# Tuning a minibinder against a Rhodothermus PAS domain

The target, from a PAS fold-3 domain-containing protein of Rhodothermus: MPMEIIKPKSASSIRKRFQQQETLDPRLPMLLLNADSDIQHITPAARMLLEYPDRQPLDPCFFTHVHSRNLQQVWHDLAAMTRQRKQQASWLLRLRTGRGHWRWFQVRARNLLAEQGGILLLLQPLQQA

The starting design, a 63-residue minibinder: SSAAILLVFGKEYGDPEIEELAKRVASANVSVEDQTQLYIILMEGKASKEEIKAELRRILAKQ

Co-folded model of the target and the binder:
Amino acid sequence: MPMEIIKPKSASSIRKRFQQQETLDPRLPMLLLNADSDIQHITPAARMLLEYPDRQPLDPCFFTHVHSRNLQQVWHDLAAMTRQRKQQASWLLRLRTGRGHWRWFQVRARNLLAEQGGILLLLQPLQQA
Amino acid sequence: SSAAILLVFGKEYGDPEIEELAKRVASANVSVEDQTQLYIILMEGKASKEEIKAELRRILAKQ
């Protein structure tokens, strides 16, 4: 039976989920954000680095994981990407992990909203001091 | 496929050879290390067309 028969959320939501699973290498620590900065897909490698293993739930709002000192710049840049005024950003961020620790990452962002319906993030952990 | 995003990056250069090389890399068995470095280079957006071609060819030479 087609996936849209009884209680699918929406056809667009179903297609986005399948596309996200098919488009990202699970070995690379990546997130795909939608236009509202909600995490639509997170790779297994990213889950490992963020300490949300397997299917442990995480807040889909990306900003909830970002340290308050980093929020303004990240918000500004993501808003600019959503308006198609910015195509890439790079940040040195502290992200809160699923165990409640702050961990430093170099985070690179690329605006793929037009091509893939999302903003691609690549997480690169910094060496621990 | 997990390759779709690499093909999006390959098209951004407007170079048919980069598109072809990107398609070949997307179908190849590429190490995590090479794949990670490739995405860092592509996402930074500072590499020239020739630098991208050289990196894609380097990866393919391991096949």

The site centres on the target's strands, where hydrophobic M30, L120 and L122 lie beside positively charged R108 and R110. A target loop spanning E22 to P29 borders it, as do L112 and the helical E115 and Q116. The binder meets this surface mainly with helices 1 and 3.

Every structure and binding outcome here is a computational prediction, and none comes from an assay. Each candidate makes one or more swaps in the reference, the best binder so far, and is compared with it.

## Helix 3 and the contacts around it

Are F to Q at position 9, V to Y at 30 and Q to V at 35 together enhancing, neutral or detrimental? Strongly detrimental to predicted affinity. In the reference, binder F9 lies against target R110 and L120, V30's backbone hydrogen-bonds to target R27, and Q35 rests on target L28. The candidate has no reliable docked arrangement, and the blame cannot be divided.

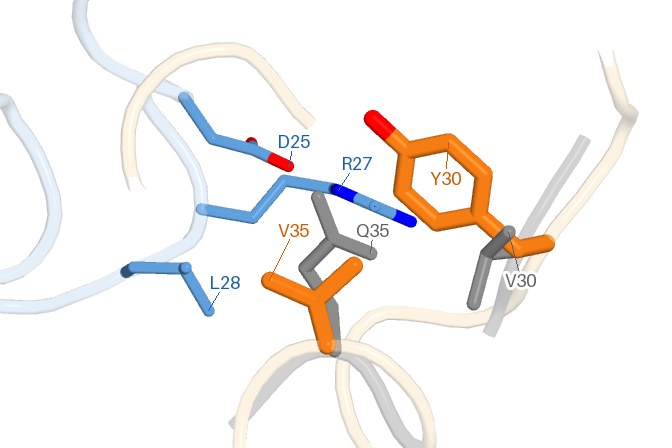
V to Y at 30 and Q to V at 35, overlaid on the reference pose near target D25, R27 and L28, with old side chains gray, new ones orange and target residues blue. Dashes in these pictures mark polar contacts in a single prediction; the text counts only contacts that most of the models share.

Could M to F at position 43 boost affinity? No, predicted binding falls sharply. Binder M43 nestles among target R108 to R110 and L120 to L122, whereas the phenylalanine version cannot be placed with confidence. A rigid ring may fit poorly where a flexible chain can adapt.

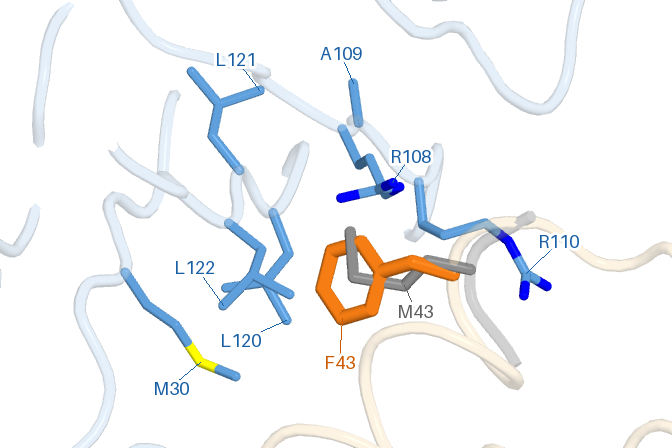
M to F at 43, among target R108, R110, L120 and L122.

Is combining V to L at position 8, Y to F at 39 and L to F at 42 deleterious? Yes, modelled binding weakens. Binder residue 8 trades target Q116 for L112, residue 39 keeps target M30 but loses L28, and residue 42 retains its backbone bond to target R110. Binder S2 gains a bond to target D25's backbone, apparently too little to offset the rearranged packing.

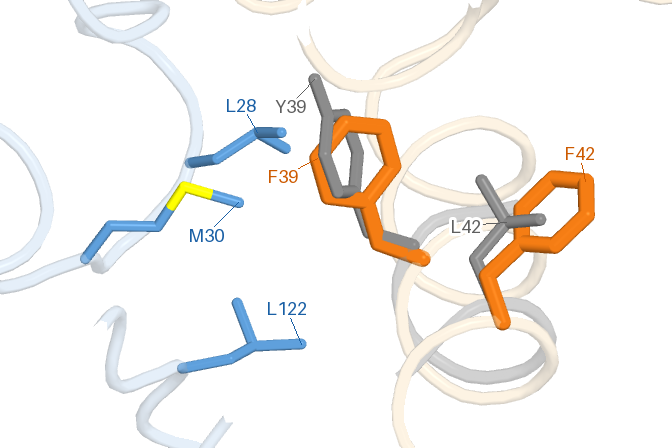
Y to F at 39 and L to F at 42, with target L28, M30 and L122.

Do S to Q at position 1 and V to P at 32 compromise binding? Yes, severely, according to the prediction. Binder S1 pairs backbone to backbone with target E22 and T23, and V32 leans on target R27. No convincing complex emerges after the swaps. Proline might disturb helix 3, though its effect is not isolated.

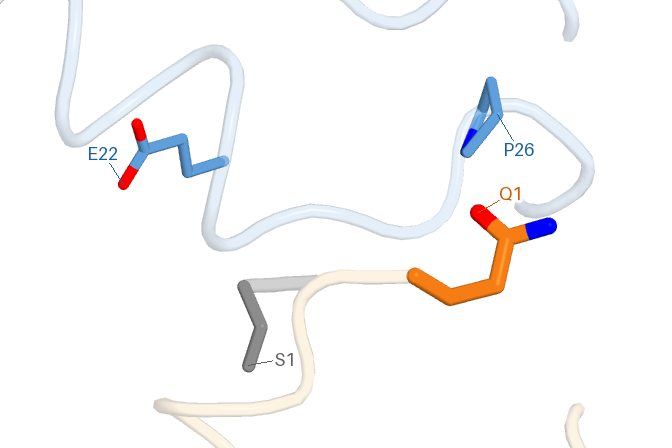
S to Q at 1, overlaid on the reference pose near target E22 and P26.

Is the candidate with T to Y at position 36 the better binder? Yes, it is predicted better and becomes the reference. The small threonine on helix 3 only grazes target L28. Tyrosine reaches target L28, P29 and L122 and hydrogen-bonds to the backbone of L123, while binder Q35 gains a bond to target R27. The ring probably helps by covering hydrophobic surface while its hydroxyl finds a polar partner.

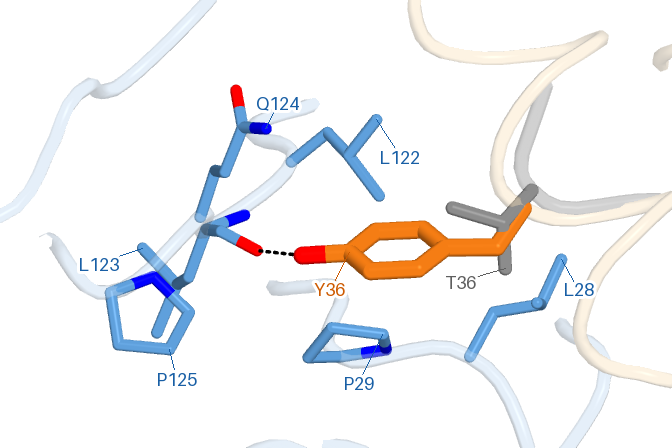
T to Y at 36, with target L28, P29, L122 and L123.

How should we classify S to M at position 1, Y to W at 36 and E to Q at 44? As very detrimental to computed affinity. Binder S1 hardly engages the target in this reference, but the other swaps remove Y36's hydroxyl and the charge behind E44's salt bridge to target R108. Either loss could matter, and there is no trustworthy pose to inspect.

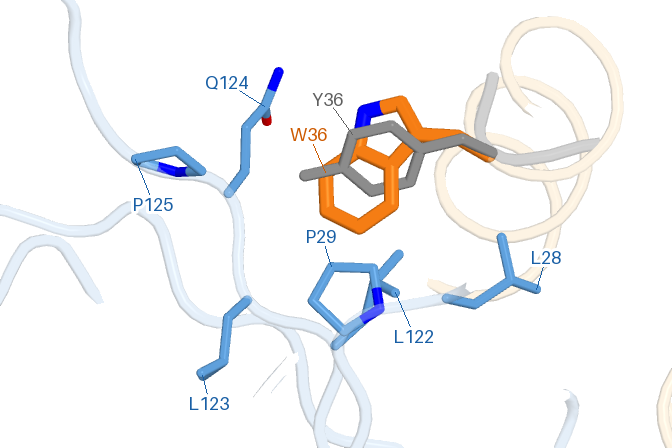
Y to W at 36, overlaid on the reference pose near target L28, P29, L122 and L123.

## Helix 1 and the target's L28–M30 patch

Could F to L at position 9 boost affinity? No, it is expected to reduce it. Both side chains reach from helix 1 to target R110. Elsewhere, binder Q35 loses its bond to target R27 and E44 gains packing against target R108. A flat ring may suit arginine better, but the contacts offer no clear explanation.

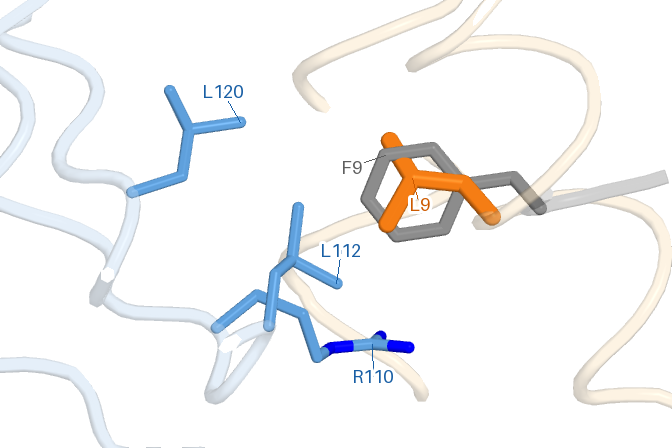
F to L at 9, with target R110, L112 and L120.

Is Y to F at position 39 deleterious by itself? No, it is predicted to be about neutral, and the reference stays. Either ring covers target L28 and M30, so the hydroxyl looks dispensable. Binder Q35's bond to target R27 disappears here too, at little apparent cost.

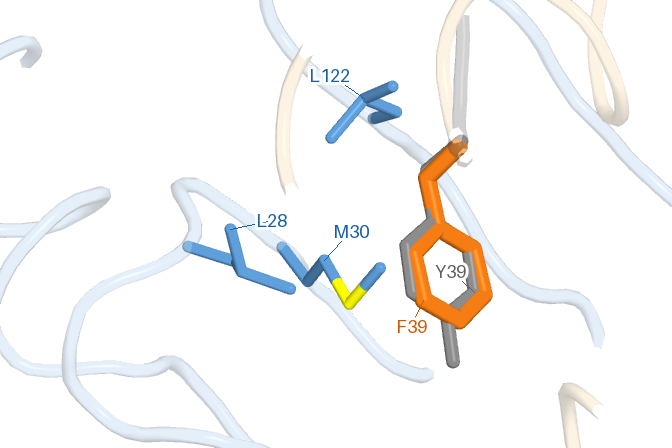
Y to F at 39, with target L28, M30 and L122.

Does I to G at position 5 compromise binding? Yes, modelled binding drops steeply. Binder I5 fits against target L112, Q116 and L120, while glycine merely brushes target T23. Removing the side chain probably leaves a hydrophobic gap and may also loosen helix 1.

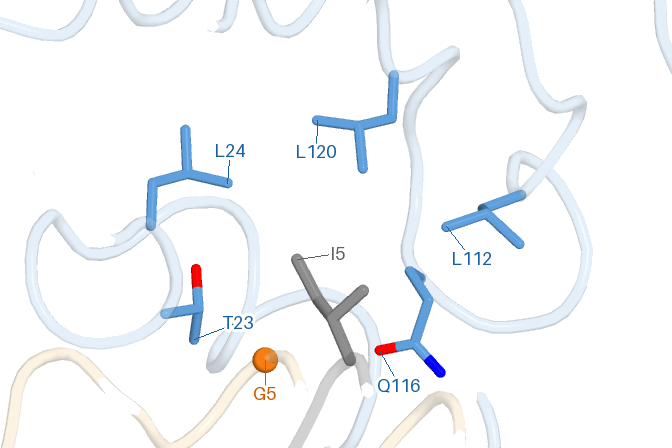
I to G at 5, with target T23, L112, Q116 and L120.

Do I to V at position 5, Y to F at 39 and I to L at 40 make a better binder? No, it is predicted to be far worse. Binder V5 keeps target L112 but misses Q116 and L120, and residue 39 keeps its partners. Binder L40 adds target R108 and Q124 to its L122 contact, and S2 gains a bond to target D25's backbone. The shortened residue 5 is a plausible cause, given the glycine result, but L40 could contribute.

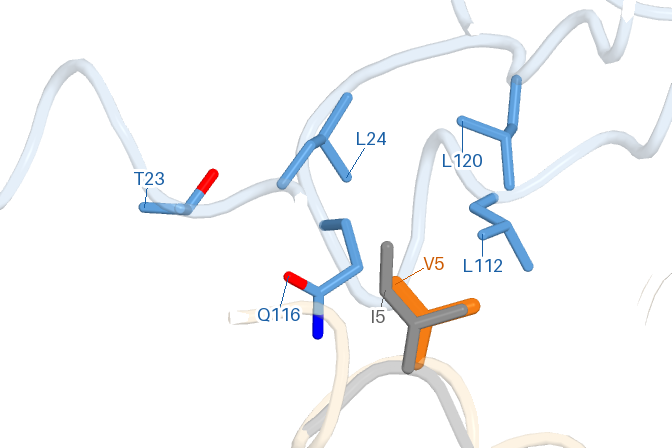
I to V at 5, with target L112, Q116 and L120.

Are G to A at position 10, Y to F at 39 and R to K at 57 enhancing, neutral or detrimental? Enhancing, in the prediction, so all three carry forward. Binder residues 10 and 57 make no lasting target contact before or after, and F39 still covers target L28 and M30. Binder F9 picks up target L112, and S1 gains a backbone bond with target T23. Alanine may steady helix 1, though the swap at 57 in helix 4 could also matter.

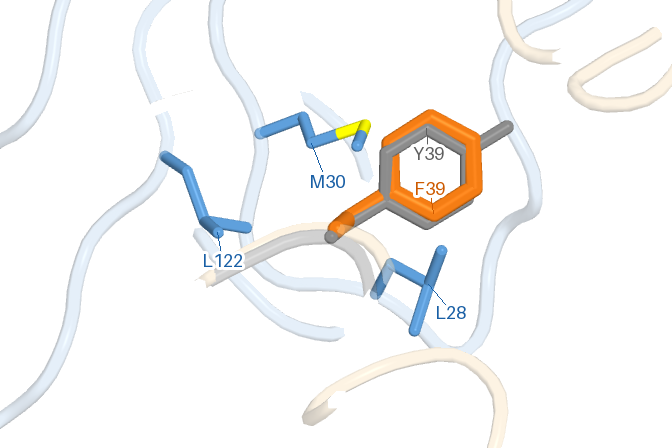
Y to F at 39, beside target L28, M30 and L122.

## The target's strands and D25 loop

Could Q to M at position 35 and E to D at 44 boost affinity? Yes, computed binding improves, and this becomes the reference. Binder M35 stays on target L28 but gives up glutamine's bond to target R27. D44 keeps the backbone bond to target Q88 and the salt bridge to R108, and now also packs against that arginine. Binder F9, V30 and Y36 regain contact with target L120, R27 and L28 respectively, while M43 loses target L121. The fit may be closer overall, but neither swap earns sole credit.

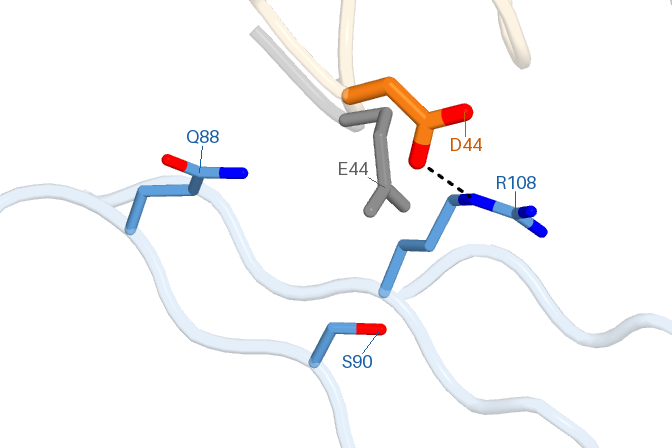
E to D at 44, with target Q88, S90 and R108.

Is pairing S to F at position 2 with F to L at 39 deleterious? Yes, predicted binding declines. Binder residue 2 loses its bond to target D25's backbone, and L39 only skims the patch the ring covered. Binder I5, F9 and V30 also shed contacts, suggesting a wider loosening.

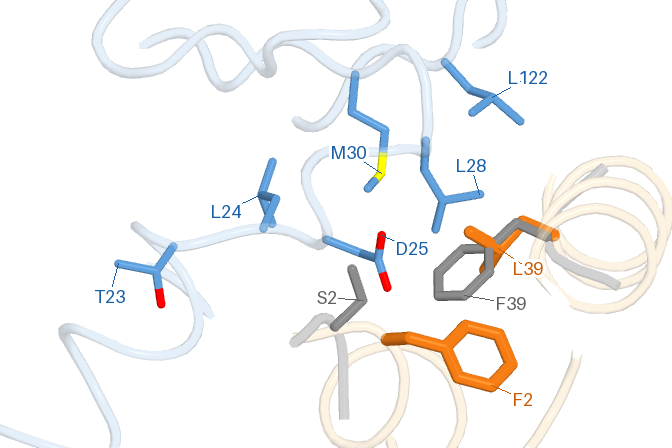
S to F at 2 and F to L at 39, with target D25, L28, M30 and L122.

Does M to E at position 43 compromise binding? Yes, the predicted loss is large. Methionine's seat against target R108, A109, R110, L120 and L122 gives way to no dependable binding mode. Despite the nearby arginines, this spot seems to need flexible, nonpolar packing, which would also explain the phenylalanine result.

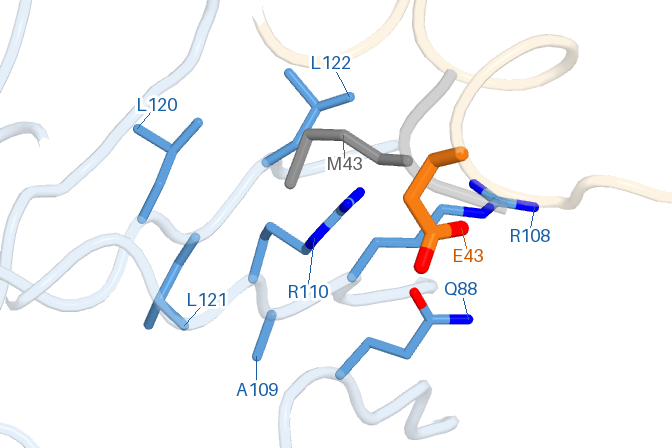
M to E at 43, among target R108, R110, L120 and L122.

Is the candidate with A to G at position 3 and Y to K at 36 the better binder? No, it is predicted worse. Binder residue 3 has no stable target contact either way. Lysine only brushes target L28 and P29, losing tyrosine's contact with L122 and bond to L123, and binder M43 slips off target R110. The missing tyrosine is the likelier cause, though glycine may weaken helix 1.

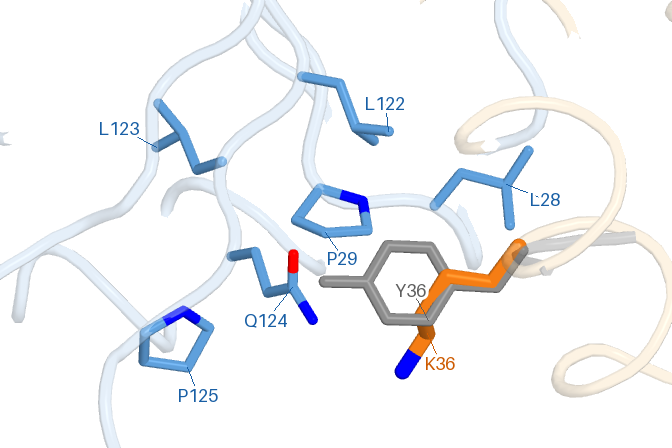
Y to K at 36, with target L28, P29, L122 and L123.

How should we classify S to N at position 2, A to Y at 3 and E to W at 12? As detrimental to modelled affinity. Binder N2 bonds to and packs against target D25, replacing serine's bond to its backbone, while Y3 finds no steady partner. W12 rests on target R110 but cannot form glutamate's salt bridge, a possible source of the loss.

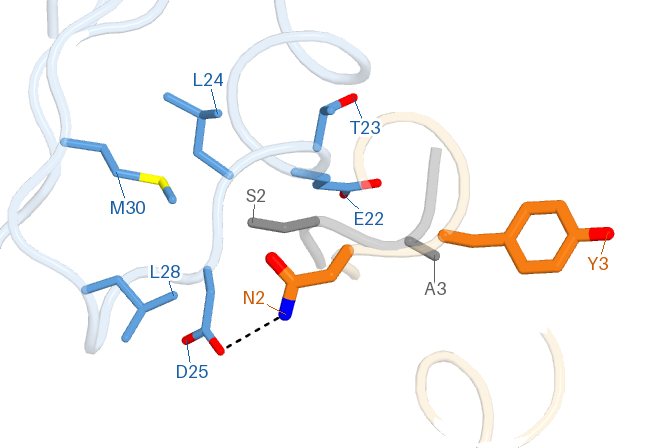
S to N at 2 and A to Y at 3, with target E22, T23, L24 and D25.

Could A to H at position 3 and D to N at 44 boost affinity? No, binding is expected to weaken. Unlike alanine, binder H3 touches and hydrogen-bonds to target D25. N44 keeps the backbone bond to target Q88, but the salt bridge to R108 becomes an ordinary hydrogen bond. The lost charge may outweigh the new contact.

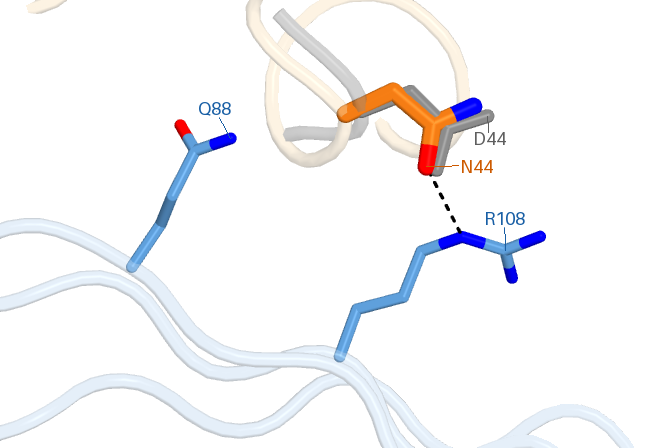
D to N at 44, with target Q88 and R108.

## The whole interface

The best design carries G to A at position 10, Q to M at 35, T to Y at 36, Y to F at 39, E to D at 44 and R to K at 57. It is predicted to bind far better than the start, with a confidently modelled interface.

Its sequence: SSAAILLVFAKEYGDPEIEELAKRVASANVSVEDMYQLFIILMDGKASKEEIKAELKRILAKQ

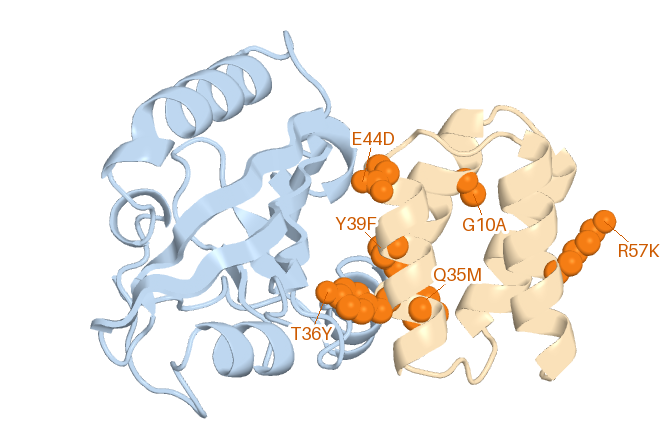
The final complex, with the target pale blue, the binder pale orange and side chains that differ from the start as orange spheres.

On binder helix 3, the predictions favor flexible, nonpolar methionine at 43, tyrosine at 36 to combine packing with a bond to the target's backbone, and an aromatic ring at 39, where F and Y perform similarly. On helix 1, they favor isoleucine at 5 against target L112 and L120, and phenylalanine over leucine at 9.

They also lean toward acidic residues at binder positions 12 and 44, facing target R110 and R108, although that evidence comes from combined swaps. The clearest things to avoid are phenylalanine or glutamate at 43 and glycine at 5. More tentatively, the predictions discourage replacing tyrosine at 36, losing the ring at 39 or neutralizing either acid.